The surface that the binder covered was a mostly helical face of a phosphate transport regulator from Acidobacteriota, lined with acidic side chains, histidines and methionines. The binder was a 77-residue minibinder. All structures were computer models, and every effect on binding was predicted from them rather than measured.

Target sequence: MAMIPRDEKFYELFLEQADCVHDASKKLVSLLEEFEDVQKRVTEIEFLEHRGDQLTHTVMMRLNKTFITPFDREDIHALSSALDDVLDLIDGVASRMITYKVKETTPGARQLAKVIQHGSEILLKAITELSKPAKLLEYCRQLKQLEVEGDRIKANCVGKLFEDDMDPIEVIKWKEIYEVLEGTTDKIEDVANILETVLLKST

Starting binder: MARRLRAFRRASPRLRRLIAGYVYEFARVYRVYLSGPSSPRWRRKYYRFIELDAAEAFDLMETRGLSPEEAAKEVYS

The two are predicted to dock like this:
Amino acid sequence: MAMIPRDEKFYELFLEQADCVHDASKKLVSLLEEFEDVQKRVTEIEFLEHRGDQLTHTVMMRLNKTFITPFDREDIHALSSALDDVLDLIDGVASRMITYKVKETTPGARQLAKVIQHGSEILLKAITELSKPAKLLEYCRQLKQLEVEGDRIKANCVGKLFEDDMDPIEVIKWKEIYEVLEGTTDKIEDVANILETVLLKST
Amino acid sequence: MARRLRAFRRASPRLRRLIAGYVYEFARVYRVYLSGPSSPRWRRKYYRFIELDAAEAFDLMETRGLSPEEAAKEVYS
């Protein structure tokens, strides 16, 4: 039924996963910046997480039934898992807007969401050229820099939580939310590390 | 896939547990999903995947007359 050769199917699935991540990251920025129709926007991100879940399942089932793969089976599994983890973390931030009963977002959260969106865009570009790499190492370098930026922003945001007589409950909520946001940038870097490994093994 | 999942969920709880048990064991033995979950959230997805595969196994039991164990093994063949 598919018109695509078997080995290209994995690359197409990775592209669909990365596209879901990029879409979810854009919706996350919109959610945190506008903070209107929150339940609807959170539900939209949840839908993307469900689609990513199905894509991951498809990769794993195909991997199990495919004798010859385009690159190391362990790396295919790791790449698909890490892409799914990025999407899960984005959904985790969105769902916490509801479960933690957040009334308004912070400048730091909006900054971290923009870093995530920028990283997700670069990640999509990297995945797009994985089958025929050209700028892959440069994209991976950029993703590593974005994780450094994310860590720095998170450290500043967490530090501010302890500067005033802030409600301890709000400190707990926002410390956890900042950790998930920064953790998303860290997971994006993990994908970059997997891509580098795939490239080095192919040379 | 949605039809198979709905049909599976309508089966008796005992049959569902039996099929899911075999599917879980074969998925583990063949290492279909377990090369490195990185978070507790991955474990939740793992169980979602097992249910989808159990639903496929249930369909194989009905369409090909396989036993629960045979159907579960066939899902991963």
């Amino acid at each position: 039924m598919a018109m695509i050769p078997r080995d290209e199917k994995f690359y197409e699935l990775f592209l669909e996963q990365a596209d879901c991540v990029h879409d979810a990251s854009k919706k996350l920025v919109s959610l945190l910046e506008e903070f209107e129709d929150v339940q609807k926007r959170v539900t939209e991100i949840e839908f993307l997480e469900h689609r990513g879940d199905q894509l991951t399942h498809t990769v794993m089932m195909r991997l199990n039934k495919t004798f010859i793969t385009p690159f190391d089976r362990e790396d295919i599994h790791a790449l698909s898992s890490a892409l799914d983890d990025v999407l899960d973390l984005i959904d985790g931030v969105a769902s916490r807007m509801i479960t933690y009963k957040v009334k308004e977002t912070t400048p730091g959260a909006r900054q971290l969401a923009k870093v995530i969106q920028h990283g997700s865009e670069i990640l999509l570009k990297a995945i797009t050229e994985l089958s025929k790499p050209a700028k892959l190492l440069e994209y991976c370098r950029q993703l590593k820099q974005l994780e450094v930026e994310g860590d720095r922003i998170k450290a500043n945001c967490v530090g501010k939580l302890f500067e005033d007589d802030m409600d301890p409950i709000e400190v707990i909520k926002w410390k956890e939310i900042y950790e998930v946001l920064e953790g998303t940038t860290d997971k994006i870097e993990d994908v970059a590390n997997i891509l580098e490994t795939v490239l080095l093994k192919s040379t | 896939m949605a039809r198979r999942l709905r049909a599976f969920r309508r089966a008796s709880p005992r049959l569902r547990r039996l099929i899911a048990g075999y599917v879980y064991e074969f998925a583990r033995v063949y290492r279909v999903y377990l090369s490195g979950p990185s978070s507790p959230r991955w474990r939740r997805k793992y169980y979602r995947f097992i249910e989808l595969d159990a639903a496929e196994a249930f369909d194989l039991m009905e369409t090909r007359g396989l036993s629960p164990e045979e159907a579960a093994k066939e899902v991963y063949s």

Each step altered the best design so far, called the incumbent, and was judged against it.

Step 1 changed E to Q at position 56, in the binder's fourth helix, where the glutamate had no lasting contact with the target. For binding, the change was predicted to be neutral, and the incumbent stayed. The glutamine made no contact either, which probably explained why the charge mattered little. Elsewhere, binder R41 stopped resting against target D88.

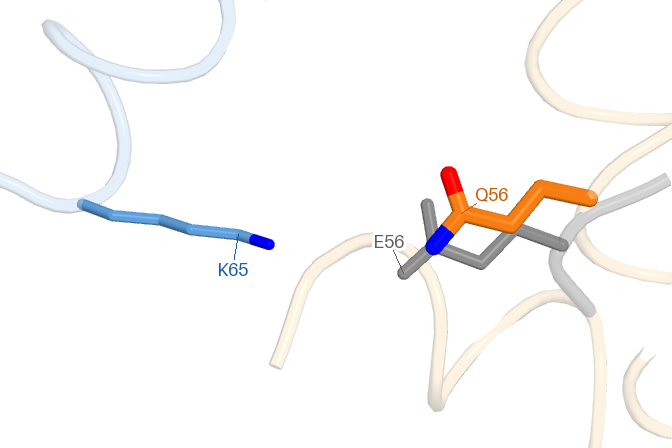
E to Q at binder position 56, near target K65, with the old side chain gray, the new one orange and target residues blue. Dashes in these pictures mark polar contacts in a single prediction; a bond that most other predictions lack is treated as absent in the text.

Step 2 changed S to I at position 38 and F to Y at position 49. The serine sat in a loop, clear of the target, while the phenylalanine in helix 4 lay against target D53, T56 and H57. The pair counted as neutral for predicted binding and was not kept. The isoleucine touched nothing. The tyrosine hydrogen-bonded to the side chain and backbone of target D53 but left T56, perhaps an even trade.

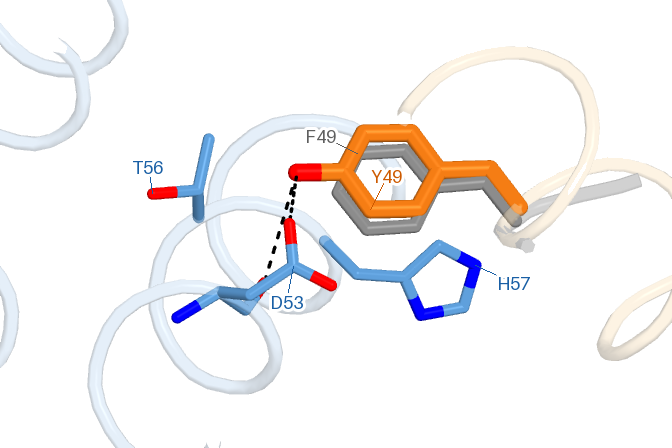
F to Y at binder position 49, with target D53, T56 and H57.

Step 3 changed R to A at position 41 in helix 4, where the arginine leaned on target D88 and formed a salt bridge with it. Carrying alanine, the binder was expected to attach about as firmly, so the incumbent stood. The alanine reached nothing, and binder Y33 gained a backbone hydrogen bond with target H77. The salt bridge appeared dispensable.

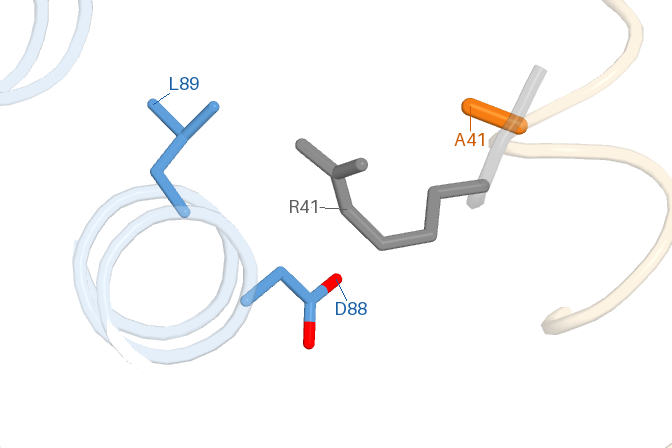
R to A at binder position 41, with target D88 and L89.

Step 4 changed F to W at position 49, replacing the ring that covered target D53, T56 and H57. For modelled binding, the change was neutral, and it was set aside. The tryptophan hydrogen-bonded to target D53 and lay across T56, H57 and M60, while binder Y33 reached target M61 and binder W42 reached target S81. The site seemed to accept a larger aromatic ring without rewarding it.

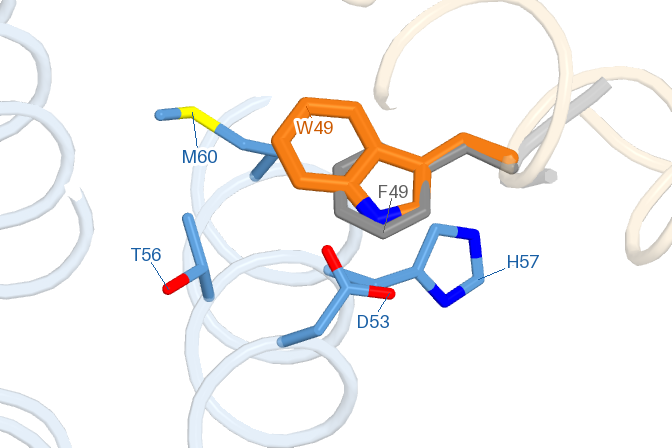
F to W at binder position 49, with target D53, T56, H57 and M60.

Step 5 changed K to E at position 45 and R to K at position 48, both in helix 4. The lysine had formed salt bridges with target E49, D53, D84 and D88, and the arginine with target E49 and D53. Together they amounted to a large downgrade to predicted binding and were dropped. No reliable bound arrangement emerged. A glutamate facing that acidic cluster would probably be repelled, although the two changes were not separated.

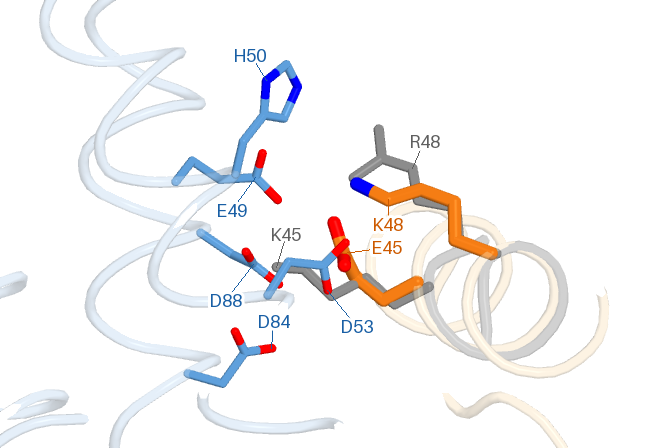
K to E at binder position 45 and R to K at 48, overlaid on the earlier pose with target E49, H50, D53, D84 and D88.

Step 6 changed S to E at position 38, the loop site without contacts, and F to R at position 49, the ring over target D53, T56 and H57. Carrying both, the binder was predicted to attach far less firmly, and they were discarded. The model could not place it with confidence. Losing the aromatic surface was a plausible cause, since tyrosine and tryptophan had been tolerated, but the new glutamate could also have contributed.

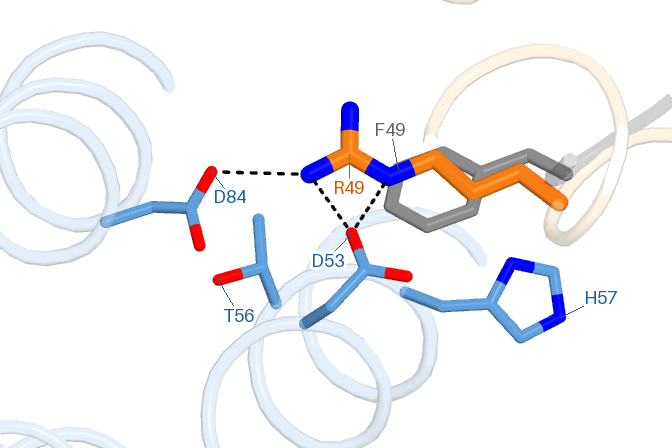
F to R at binder position 49, with target D53, T56, H57 and D84.

Step 7 changed S to Y at position 38 and R to Y at position 41. The serine had been free of the target, and the arginine paired with target D88. For computed binding, the pair was neutral, leaving the incumbent in place. Binder Y38 found no steady partner, and binder Y41 settled against target L89. Again the salt bridge seemed optional.

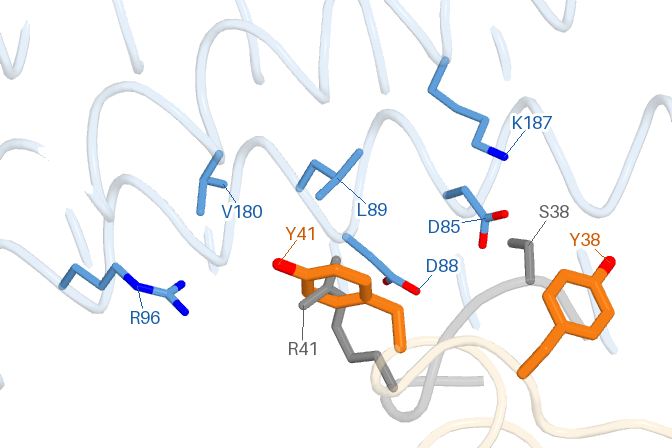
R to Y at binder position 41 and S to Y at 38, with target D85, D88, L89, R96, V180 and K187.

Step 8 changed E to H at position 56, the helix 4 glutamate with no target partner. This counted as a neutral change for predicted binding and was not retained. The histidine also stayed out of contact, suggesting a position outside the working interface. Binder V75 lost its backbone hydrogen bond with target K65 at no evident cost.

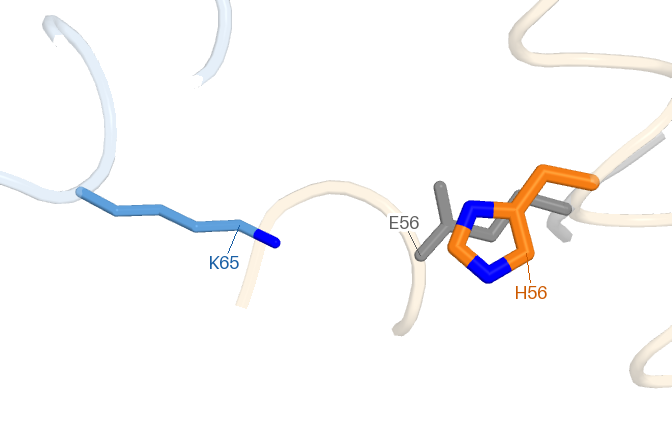
E to H at binder position 56, near target K65.

Step 9 changed K to F at position 45 and R to M at position 48, replacing the residues that bridged to the acidic cluster around target D53. With these, the binder was expected to hold far less firmly, and the incumbent remained. No dependable complex was obtained. Hydrophobic side chains cannot balance carboxylates, so removing positive charge here seemed damaging even without reversing it.

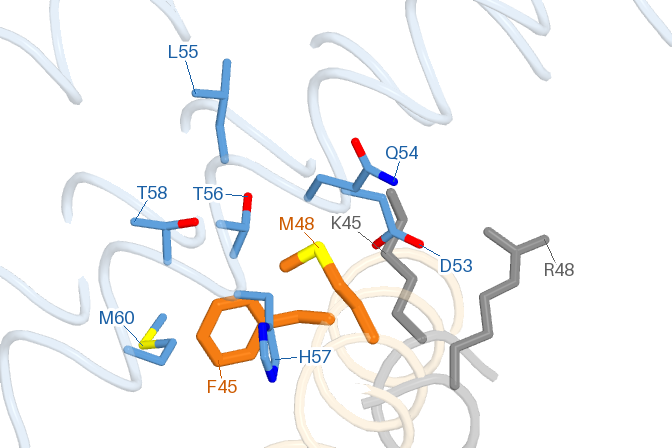
K to F at binder position 45 and R to M at 48, overlaid on the earlier pose with target D53 through T58 and M60.

Step 10 changed Y to M at position 33 in helix 3 and D to V at position 53 in helix 4. Both old residues hydrogen-bonded to target H57, and the tyrosine also lay against target H57 and M60. For predicted binding, the pair was strongly detrimental, and it was rejected. The binder's placement became uncertain. Neither new side chain could stand in for those hydrogen bonds, and a ring was gone too, so the blame could not be assigned.

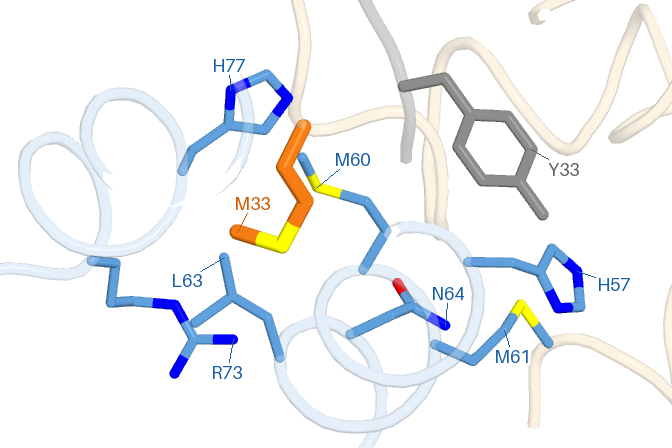
Y to M at binder position 33, overlaid on the earlier pose with target H57, M60, M61, L63, N64, R73 and H77.

Step 11 changed Y to D at position 33 alone, removing the ring beside target H57 and M60. It was a large downgrade to modelled binding and went no further. No trustworthy pose was found. A short, charged aspartate was probably a poor substitute for a broad ring against histidine and methionine.

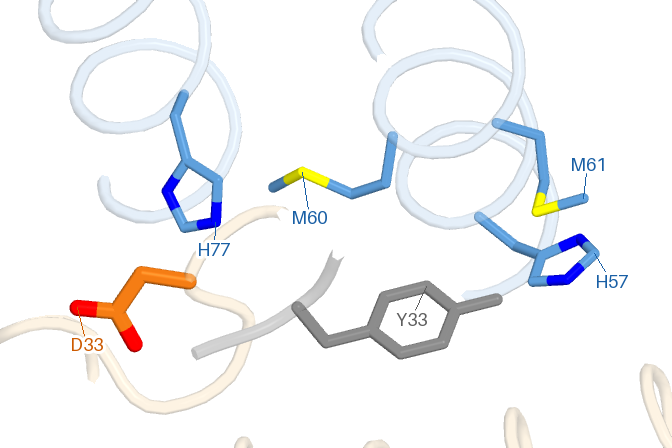
Y to D at binder position 33, overlaid on the earlier pose with target H57, M60, M61 and H77.

Step 12 changed W to G at position 42 and L to E at position 52, both in helix 4. The tryptophan had only grazed target M60 and S81, and the leucine rested on target H57. Carrying the pair, the binder was predicted to attach far more weakly, so neither was kept. The model settled on no convincing complex. Glycine might have loosened the helix, or glutamate might have spoiled a nonpolar contact.

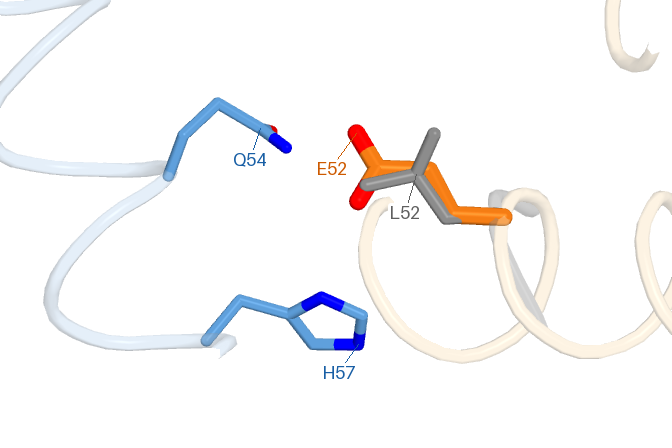
L to E at binder position 52, with target Q54 and H57.

Step 13 changed Y to R at position 33, again replacing the tyrosine that met target H57 and M60. For binding, the change was computed to be highly detrimental, and the incumbent held. The binding geometry was unresolved. With either charge faring badly, the position appeared to need an uncharged, probably aromatic side chain.

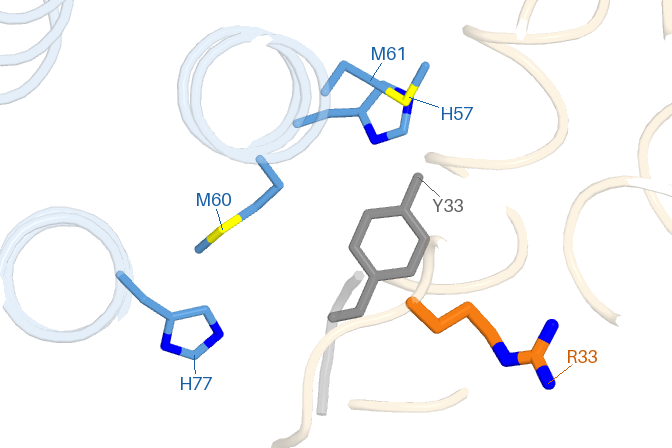
Y to R at binder position 33, with target H57, M60, M61 and H77.

Step 14 changed S to R at position 35 in helix 3 and S to V at loop position 38. The first serine touched and hydrogen-bonded to target H77, and the second had no partner. The pair was an upgrade to predicted binding and became the incumbent. The arginine lay along target E74 and H77 and formed a salt bridge with E74, despite the like charge of target R73 nearby. The valine stayed out of contact. Binder R31 also paired with target E74, binder Y33 gained a backbone hydrogen bond with target H77, and binder W42 met target M60. These added contacts may have helped, but neither change was tested alone.

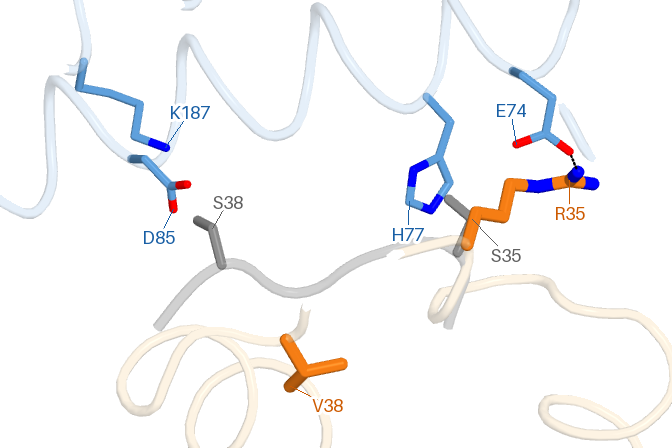
S to R at binder position 35 and S to V at 38, with target E74, H77, D85 and K187.

Step 15 changed K to Y at position 45, where the lysine still bridged to target E49, D53, D84 and D88. Carrying tyrosine, the binder was expected to attach far less firmly, and the change was abandoned. No credible pose resulted. This single change showed that the lysine mattered in its own right, most likely through its charge.

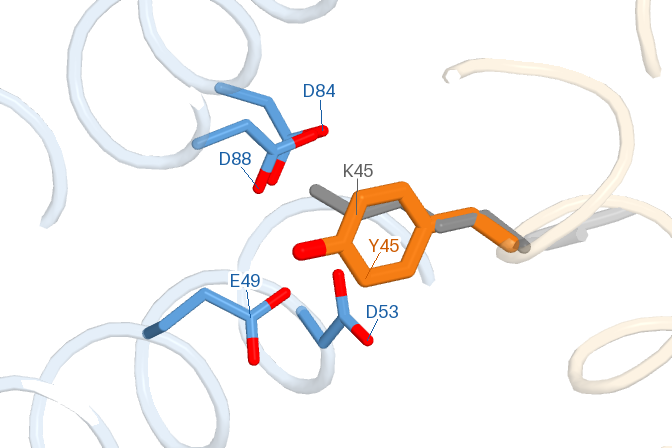
K to Y at binder position 45, overlaid on the earlier pose with target E49, D53, D84 and D88.

Step 16 changed R to F at position 35 and L to M at position 52. The arginine had engaged target E74 and H77, close to R73, and the leucine lay on target H57. For predicted binding, the pair was beneficial, and it joined V38 in the new incumbent. The phenylalanine had no stable contact, while the methionine kept target H57. Binder L34 now met target H77, and binder R41 and W42 gained a salt bridge and a hydrogen bond, respectively, with target D85. The bridges to target E74 vanished, and binder K45 no longer pressed against target D53. Relief of repulsion from target R73 or a better seating of helix 4 could have contributed, but neither change could claim the gain alone.

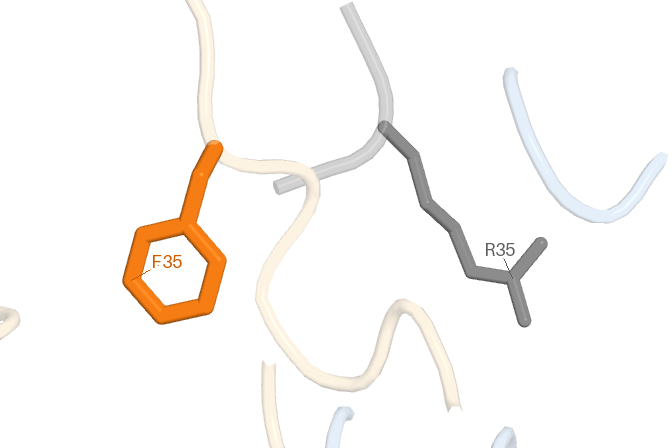
R to F at binder position 35, with the old binder overlaid on the new pose and no target residue near enough to draw.

Step 17 changed A to S at position 27, a loop residue with no regular target contact. It counted as an upgrade to modelled binding, and the variant became the incumbent. The serine only brushed target N64. However, binder R28 gained a backbone hydrogen bond with N64, while nearing the like-charged target R73, and binder V29 settled on target L63. Binder V32 left target N64, and binder Y33 left target H57. The benefit was probably indirect, through a repositioned loop and start of helix 3.

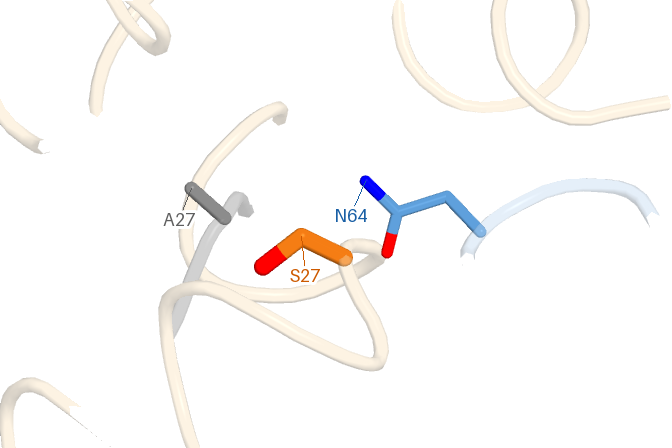
A to S at binder position 27, with target N64.

Step 18 changed V to Q at position 29 in helix 3 and S to Q at loop position 77. The valine had nestled against target L63 and N64, with a backbone hydrogen bond to N64, and the serine skimmed target K65. Carrying both, the binder was predicted to attach far less firmly, and they were not adopted. The pose moved, and binder Q29 lost contact, while binder Q77 still skimmed target K65. Binder R28 lost its bond with target N64, binder V32 returned to N64, and binder Y33 went from target H77 back to H57. Losing the valine's nonpolar fit was the likelier cause, though it was not isolated.

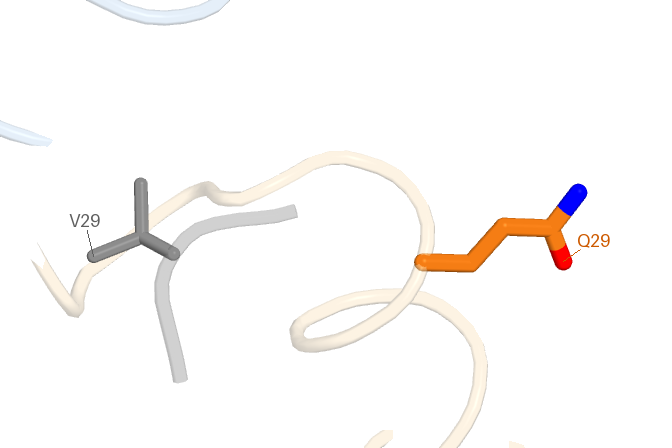
V to Q at binder position 29, with the old binder overlaid on the new pose and no target residue near enough to draw.

The best design overall came from step 17 and differed from the start at S27, F35, V38 and M52. Its predicted binding was far better than the starting design's, and its interface was modelled with confidence.

Final binder: MARRLRAFRRASPRLRRLIAGYVYEFSRVYRVYLFGPVSPRWRRKYYRFIEMDAAEAFDLMETRGLSPEEAAKEVYS

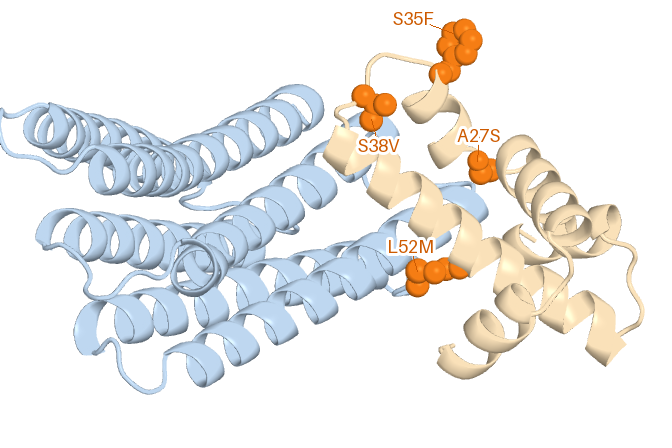
The final complex, with the target pale blue, the binder pale orange and the side chains that differ from the start as orange spheres.

The predictions favored positive charge against the target's acidic cluster, above all binder K45, which ended up bridging target D53 and D84, with binder R48 alongside. They also favored aromatic rings at binder position 49, over target T56, H57 and M60, and at position 33, finally against target H77. On weaker evidence from paired changes, they supported keeping binder W42 near target T56, S81, D84 and D85, and a nonpolar residue at 52 and a hydrogen-bonding aspartate at 53 beside target H57. Serine at binder position 27 was preferred to alanine, apparently helping binder R28 and V29 meet the target around L63 and N64. Binder positions 41 and 56 tolerated the replacements tried, and 38 accepted several uncharged residues. The changes to avoid, by these predictions, were removing the positive charge at 45, putting a charge at 33 and, less certainly, putting a charge at 49 or 52, glycine at 42 or a polar side chain at 29.